Mutating a minibinder against a bacterial cupin domain-containing protein

The target is a cupin domain-containing protein from bacteria.

Target sequence: MKECYSGKIKDLPTADAGTHMLGGEKRIVFGPERFWPTHVMRCFTLQPGGMAANNHHPWEHWFVCIGGHGKFQVGEDVYDIENGTWVYVPPEVPHGFWNSSESEELVCLCTVTVEGDTDPLAAVRGC

Starting binder sequence: GIENLSPAQREYLIEQVNESIKNVRDQYKAQKKEMSPSASSKRAKRLYEEEMKRLRKLKKELSQ

The two are predicted to dock like this:
Amino acid sequence: MKECYSGKIKDLPTADAGTHMLGGEKRIVFGPERFWPTHVMRCFTLQPGGMAANNHHPWEHWFVCIGGHGKFQVGEDVYDIENGTWVYVPPEVPHGFWNSSESEELVCLCTVTVEGDTDPLAAVRGC
Amino acid sequence: GIENLSPAQREYLIEQVNESIKNVRDQYKAQKKEMSPSASSKRAKRLYEEEMKRLRKLKKELSQ
């Protein structure tokens, strides 16, 4: 079969968002099953009131907002995010983000190493 | 299922649930500080309460 090298993120299937994302959807844009063996680029779409829980861990994040309006916490700092905003999260630094709009989805790309795209509770969650 | 977990596996998963509870709570506190009362803040509270209920239920099941 011929491989497709271009497409729309919204046409990709949703993936399990895990235990730390509320009111949102996750799609894998690139990753081991999609052209990128060492990293996973996730697209998160948060509804108004949605959030990604504050967390810290040994892997870093490369984040880009591609639509909507939100806030992103890195350590004790809170940044406004909108289309074109980038955020770097160093290893072990607490971080989280949320949709600050009343009416628009917040759409963001978040890239991690393959190890960073894990949920230790996946096997025992009720979903 | 969780009925087949070893004691060590149960302890590890309980620790992971506790970490998730802390992470969700910390995020909601940060979010609440930055939000005015609104439809979005009510949705955020509902999402938070539902997830905390789910996590506490899982913790209880793992602890049996």

All structures and binding outcomes here are computed predictions, and none has been measured in an experiment.

1. The mutations Q27L, Q31F, A39H and S40W are together predicted to weaken binding. The binder's Gln27, Gln31 and Ser40 hydrogen-bond to the target backbone at Asn54, Gly49 and Ser101, respectively, and Ser40 also bonds to target Glu102. Their hydrophobic replacements still touch the target but lose these bonds, which probably explains the setback. The salt bridge from binder Glu34 to target Lys71 also disappears. The starting sequence remains the working design.

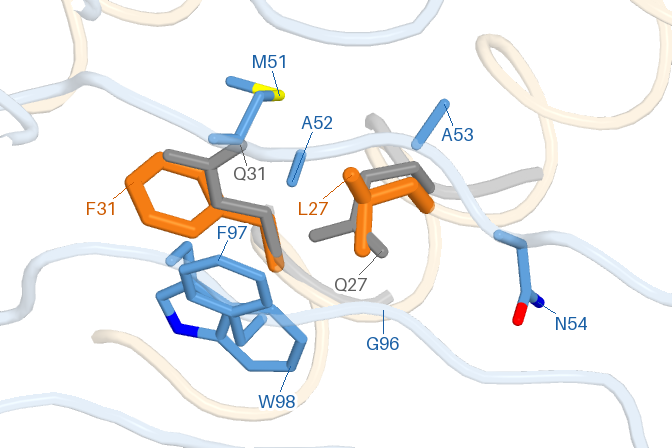
Q27L and Q31F near target Met51, Asn54 and Trp98, with old side chains gray, new ones orange and target residues blue. The close-ups each come from a single predicted structure, whose polar contacts are dashed; some don't hold up in repeat predictions, and the text doesn't count them.

2. With A39P and R43H, binding is predicted to strengthen. Binder His43 keeps the arginine's hydrogen bond to the backbone of target Pro48 and also rests against Gln47. The new proline, like the alanine, only grazes target Glu102, though it may steady the start of the binder's second helix. Both mutations enter the working design.

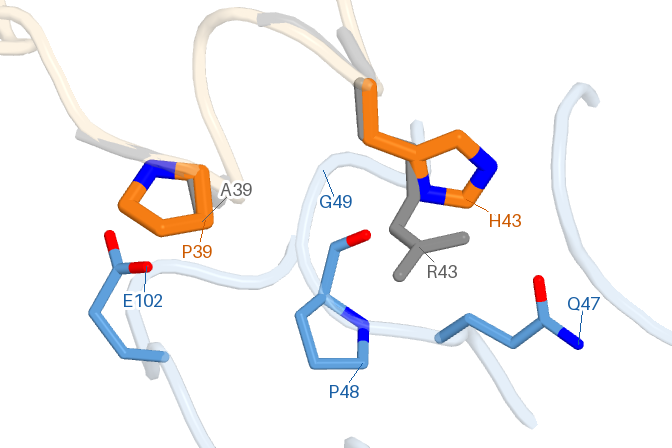
R43H and A39P with target Gln47, Pro48, Gly49 and Glu102.

3. Pairing N23E with L47F is predicted to weaken binding greatly. In the working design, binder Asn23 hydrogen-bonds to target Asn54 and Asn55, while binder Leu47 lies against target Leu22 and Gly23. Larger side chains may fit poorly, but the variant cannot be placed reliably on the target, so its contacts are unknown. It is discarded.

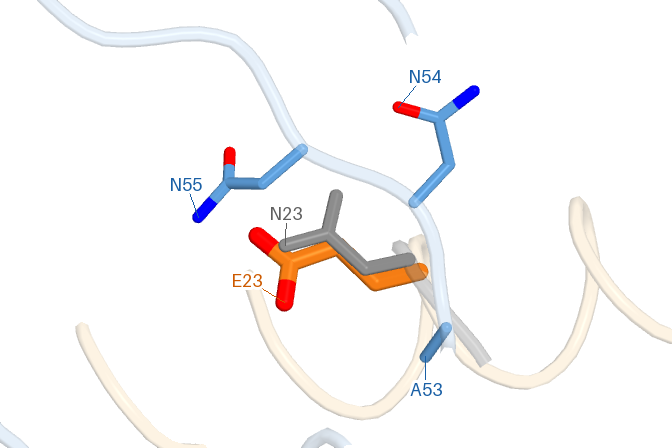
N23E, overlaid on the earlier design's pose, beside target Ala53, Asn54 and Asn55.

4. The variant carrying L13Y, Q16E, S20A and E51Q is predicted to strengthen binding. Binder Tyr13 packs against target Val124, which the leucine only brushed. Binder Gln51 stays on target Leu22 and adds a hydrogen bond to the backbone of Thr19, plausibly because an amide can donate a bond where a carboxylate cannot. Contacts at binder positions 16 and 20 change little. No single mutation can be credited, and all four are kept.

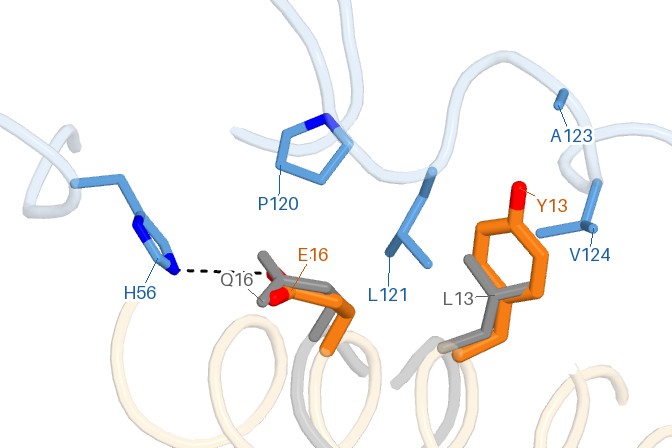
Q16E and L13Y with target Pro120, Leu121 and Val124.

5. L47F and E61I are predicted to weaken binding sharply. Binder Phe47 leaves target Gly23 and spreads across His20, Met21, Leu22, Met51 and Ala53, while binder position 61 stays at the fringe. The whole binder shifts, and its Glu16 comes away from target Pro120 and Leu121. The ring may be too large for the leucine's site, which would also fit variant 3. Neither mutation is retained.

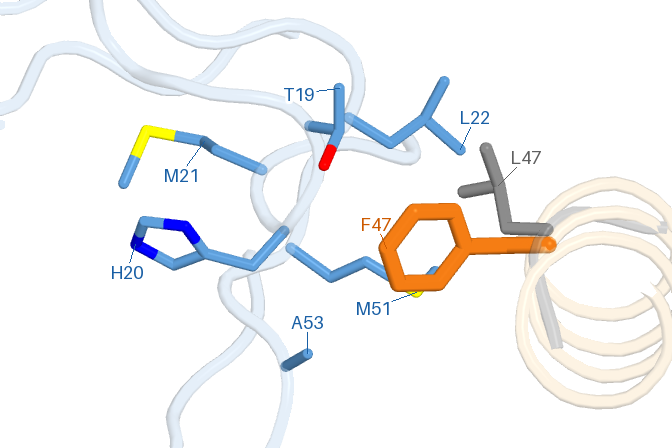
L47F, with the old binder overlaid on the new pose, among target His20, Met21, Leu22, Met51 and Ala53.

6. Introducing N23D and Q27T is predicted to strengthen binding. Binder Asp23 keeps a hydrogen bond to target His20, loses the one to Asn55 and gains packing against Asn54. Binder Thr27 covers target Met51, Ala53 and Gly96, as the glutamine did. A carboxylate may pair better with the histidine, and the shorter threonine may lose less freedom on binding. This becomes the working design.

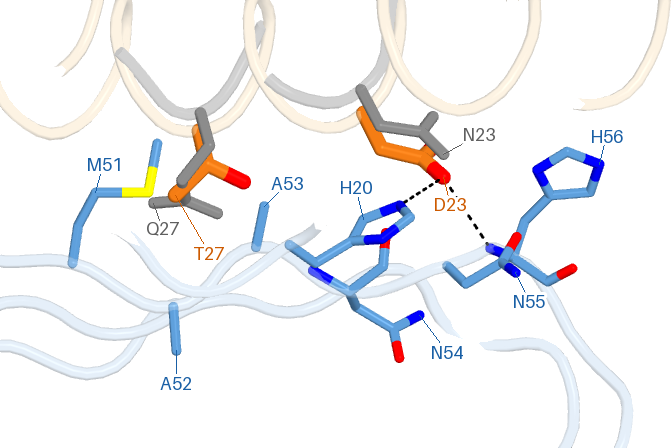
Q27T and N23D with target His20, Met51, Ala53, Asn54 and Asn55.

7. For V17Y with V24F, the prediction is much weaker binding, and both are dropped. Binder Tyr17 reaches target Val124 as well as Leu121, and binder Phe24 presses on target Thr19, His20, Leu22, Met51 and Ala53, a patch the valine hardly reached. Meanwhile, binder Ser40 loses its packing on target Pro48 and a hydrogen bond to Glu102. The added bulk may disturb the fit farther along the interface.

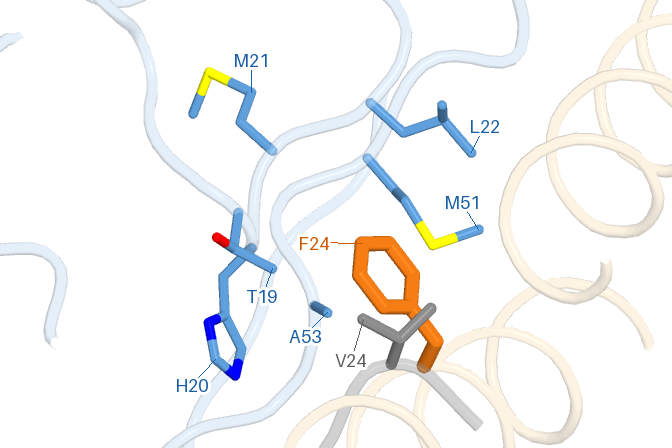
V24F among target Thr19, His20, Leu22, Met51 and Ala53.

8. The reversions P39A and H43R leave predicted binding essentially unchanged. Either side chain at binder position 43 hydrogen-bonds to the backbone of target Pro48, and binder position 39 remains marginal. The contacts do not settle why the opposite exchange helped earlier. The working design keeps Pro39 and His43.

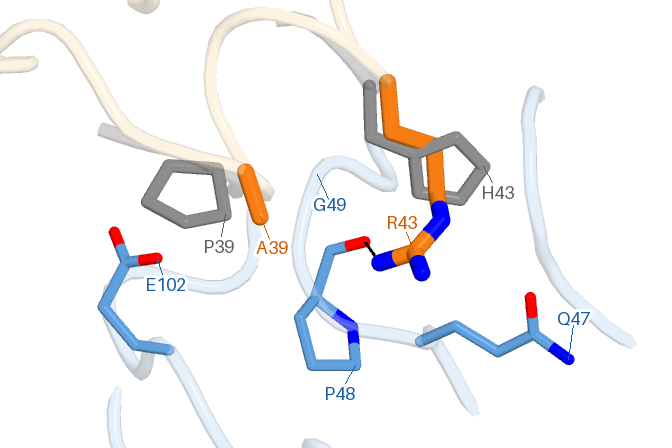
H43R and P39A near target Gln47, Pro48, Gly49 and Glu102.

9. Combining L47G and Q51R is predicted to weaken binding. Binder Arg51 adds a hydrogen bond to the backbone of target Met21, but binder Gly47 has no side chain to cover target Leu22 and Gly23. Binder His43 also loses its bond to target Pro48. Lost packing, perhaps with glycine's tendency to loosen a helix, seems to outweigh the gain. The variant is set aside.

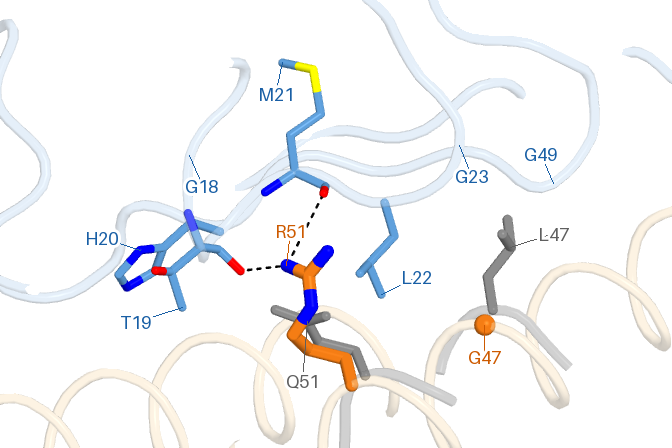
Q51R and L47G with target Thr19, Met21, Leu22 and Gly23.

10. G1S and H43R make no appreciable difference to predicted binding. The binder's first residue has no lasting contact with the target in either form. Its Arg43 now only skims target Gln47 and Pro48, suggesting that the histidine's hydrogen bond contributes little. The working design stands.

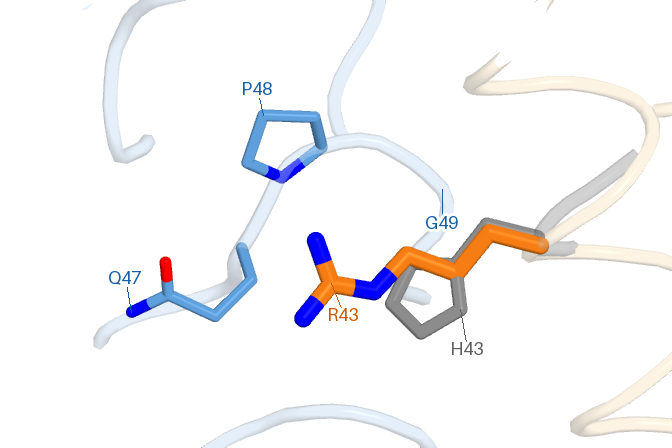
H43R beside target Gln47, Pro48 and Gly49.

11. When A30V accompanies H43R, binding is predicted to stay about the same. Binder Val30 keeps the alanine's contact with target Trp98 and extends to Gln73, while binder Arg43 bonds to the backbone of target Pro48. Loss of the salt bridge between binder Glu34 and target Lys71 may offset the extra packing. Neither mutation is adopted.

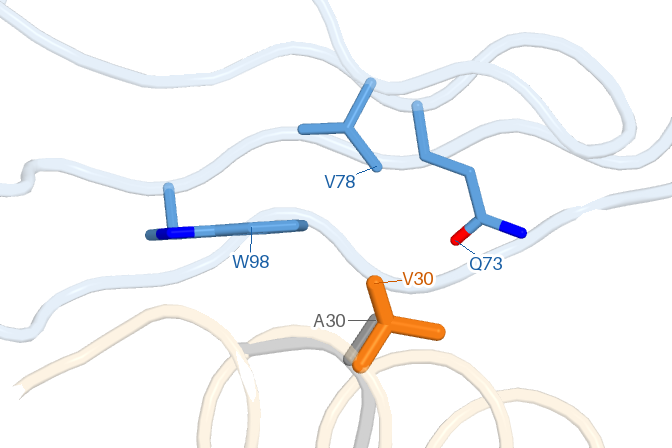
A30V with target Gln73, Val78 and Trp98.

12. A20Y together with P39S is predicted to weaken binding. Where the alanine made only glancing contact, binder Tyr20 lies against target Thr19, His20 and Leu121 and hydrogen-bonds to Asp119. However, binder Glu16, Gln31 and Ser38 lose contacts with target Pro120, Met51 and Glu102, respectively. Making room for the ring may cost more than it returns, although removing the proline could also matter. Both are rejected.

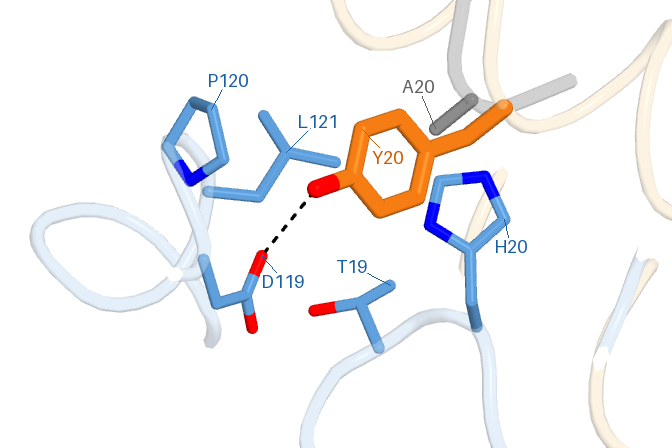
A20Y near target Thr19, His20, Asp119 and Leu121.

13. The set E16L, T27W, E34I and L47T is predicted to weaken binding severely and is not carried forward. Binder Trp27 extends to target Gln73 and Trp98, but its helix neighbour Gln31 loses hold of target Gly49 and Met51, possibly through crowding. Binder Ile34 cannot form the salt bridge to target Lys71. Binder Thr47 trades packing on target Gly23 for a hydrogen bond to the backbone of Gly49, and binder Leu16 packs as the glutamate did.

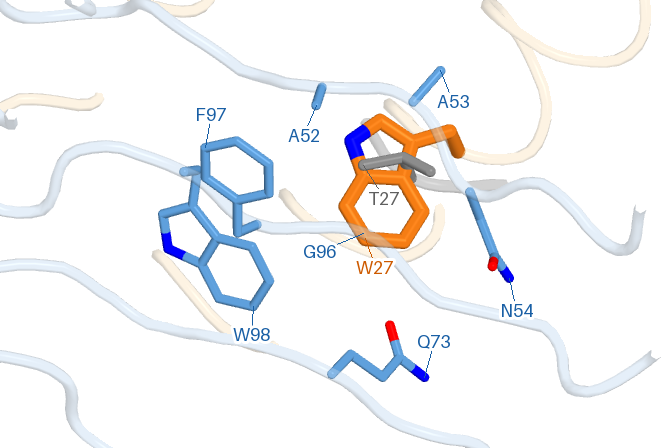
T27W among target Ala53, Gln73, Gly96 and Trp98.

14. V24I and E61R are predicted to strengthen binding, and both join the working design. Only a methylene larger than valine, binder Ile24 settles against target Thr19, His20 and Leu22, apparently filling space that phenylalanine overfilled. Binder Arg61 lies along target Cys127 and hydrogen-bonds to its backbone, whereas the glutamate made no persistent contact. Either mutation, or both, could account for the gain.

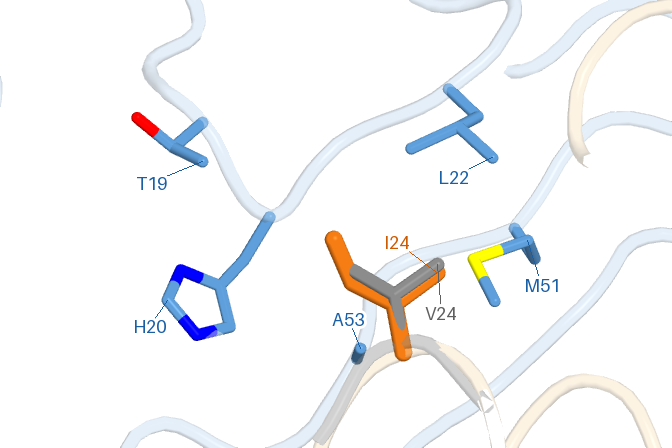
V24I with target Thr19, His20, Leu22, Met51 and Ala53.

15. With Y13W and V17F, predicted binding weakens. Binder Trp13 spreads from target Val124 onto Pro120, Leu121 and Ala123, and binder Phe17 touches target Val124 as well as Leu121. Binder Leu58 loses its own contact with that valine, so the larger rings may displace useful packing. The working design is unchanged.

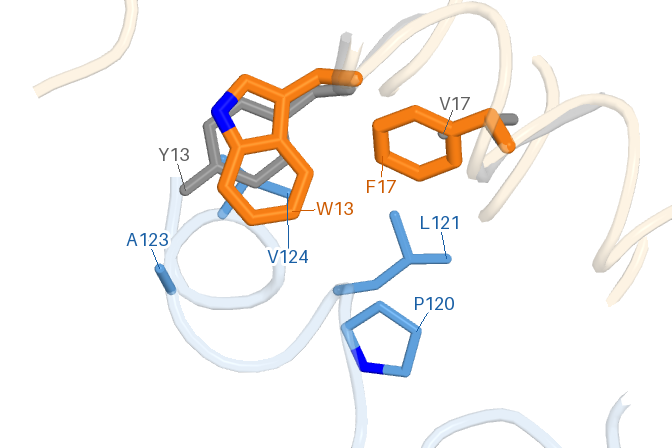
Y13W and V17F beside target Pro120, Leu121, Ala123 and Val124.

16. The pair V17W and A20E is predicted to weaken binding. Binder Glu20 gains hydrogen bonds to target Thr19 and the backbone of His20, but binder Trp17 scarcely meets target Leu121, where the valine packed. Binder Glu16 and Ile24 also lose contact with target Leu121 and Thr19, respectively, which suggests crowding. Neither mutation is kept.

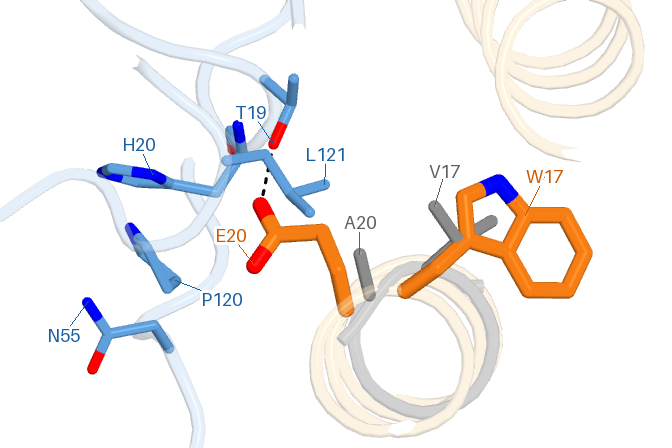
A20E and V17W with target Thr19, His20, Pro120 and Leu121.

The best design overall is variant 14, which is predicted to bind far more strongly than the start and has a confidently modelled interface. It carries L13Y, Q16E, S20A, N23D, V24I, Q27T, A39P, R43H, E51Q and E61R.

Final binder sequence: GIENLSPAQREYYIEEVNEAIKDIRDTYKAQKKEMSPSPSSKHAKRLYEEQMKRLRKLKKRLSQ

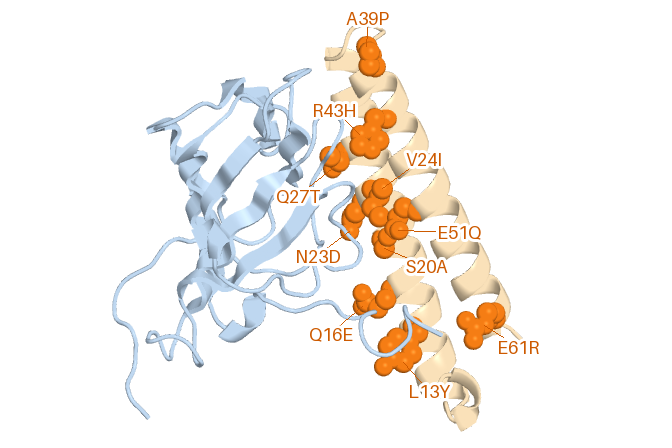
The final complex, with the target pale blue, the binder pale orange and side chains that differ from the start as orange spheres.

Against this target, the predictions favor moderately sized side chains in the middle of the interface: binder Val17 on target Leu121, binder Ile24 and Leu47 on the target loop from Thr19 to Gly23, and binder Thr27 on target Met51 and Ala53. They also favor a small residue at binder position 20, while a tyrosine at 13 suits target Val124.

Around this packing, the favored design places polar groups. Binder Asp23, Glu34 and Ser40 pair with target His20, Lys71 and Glu102, respectively, and binder Gln31, Gln51 and Arg61 bond to the target backbone at Gly49, Thr19 and Cys127. Binder positions 1, 30, 39 and 43 tolerate some variation.

Because mutations came in groups, the rules for single positions are inferences. Still, the predictions argue against aromatic rings at binder positions 17, 20, 24, 27 and 47, against shrinking Leu47, and against trading the polar partners for hydrophobic residues. Added contact is favored mainly when the rest of the interface stays in place.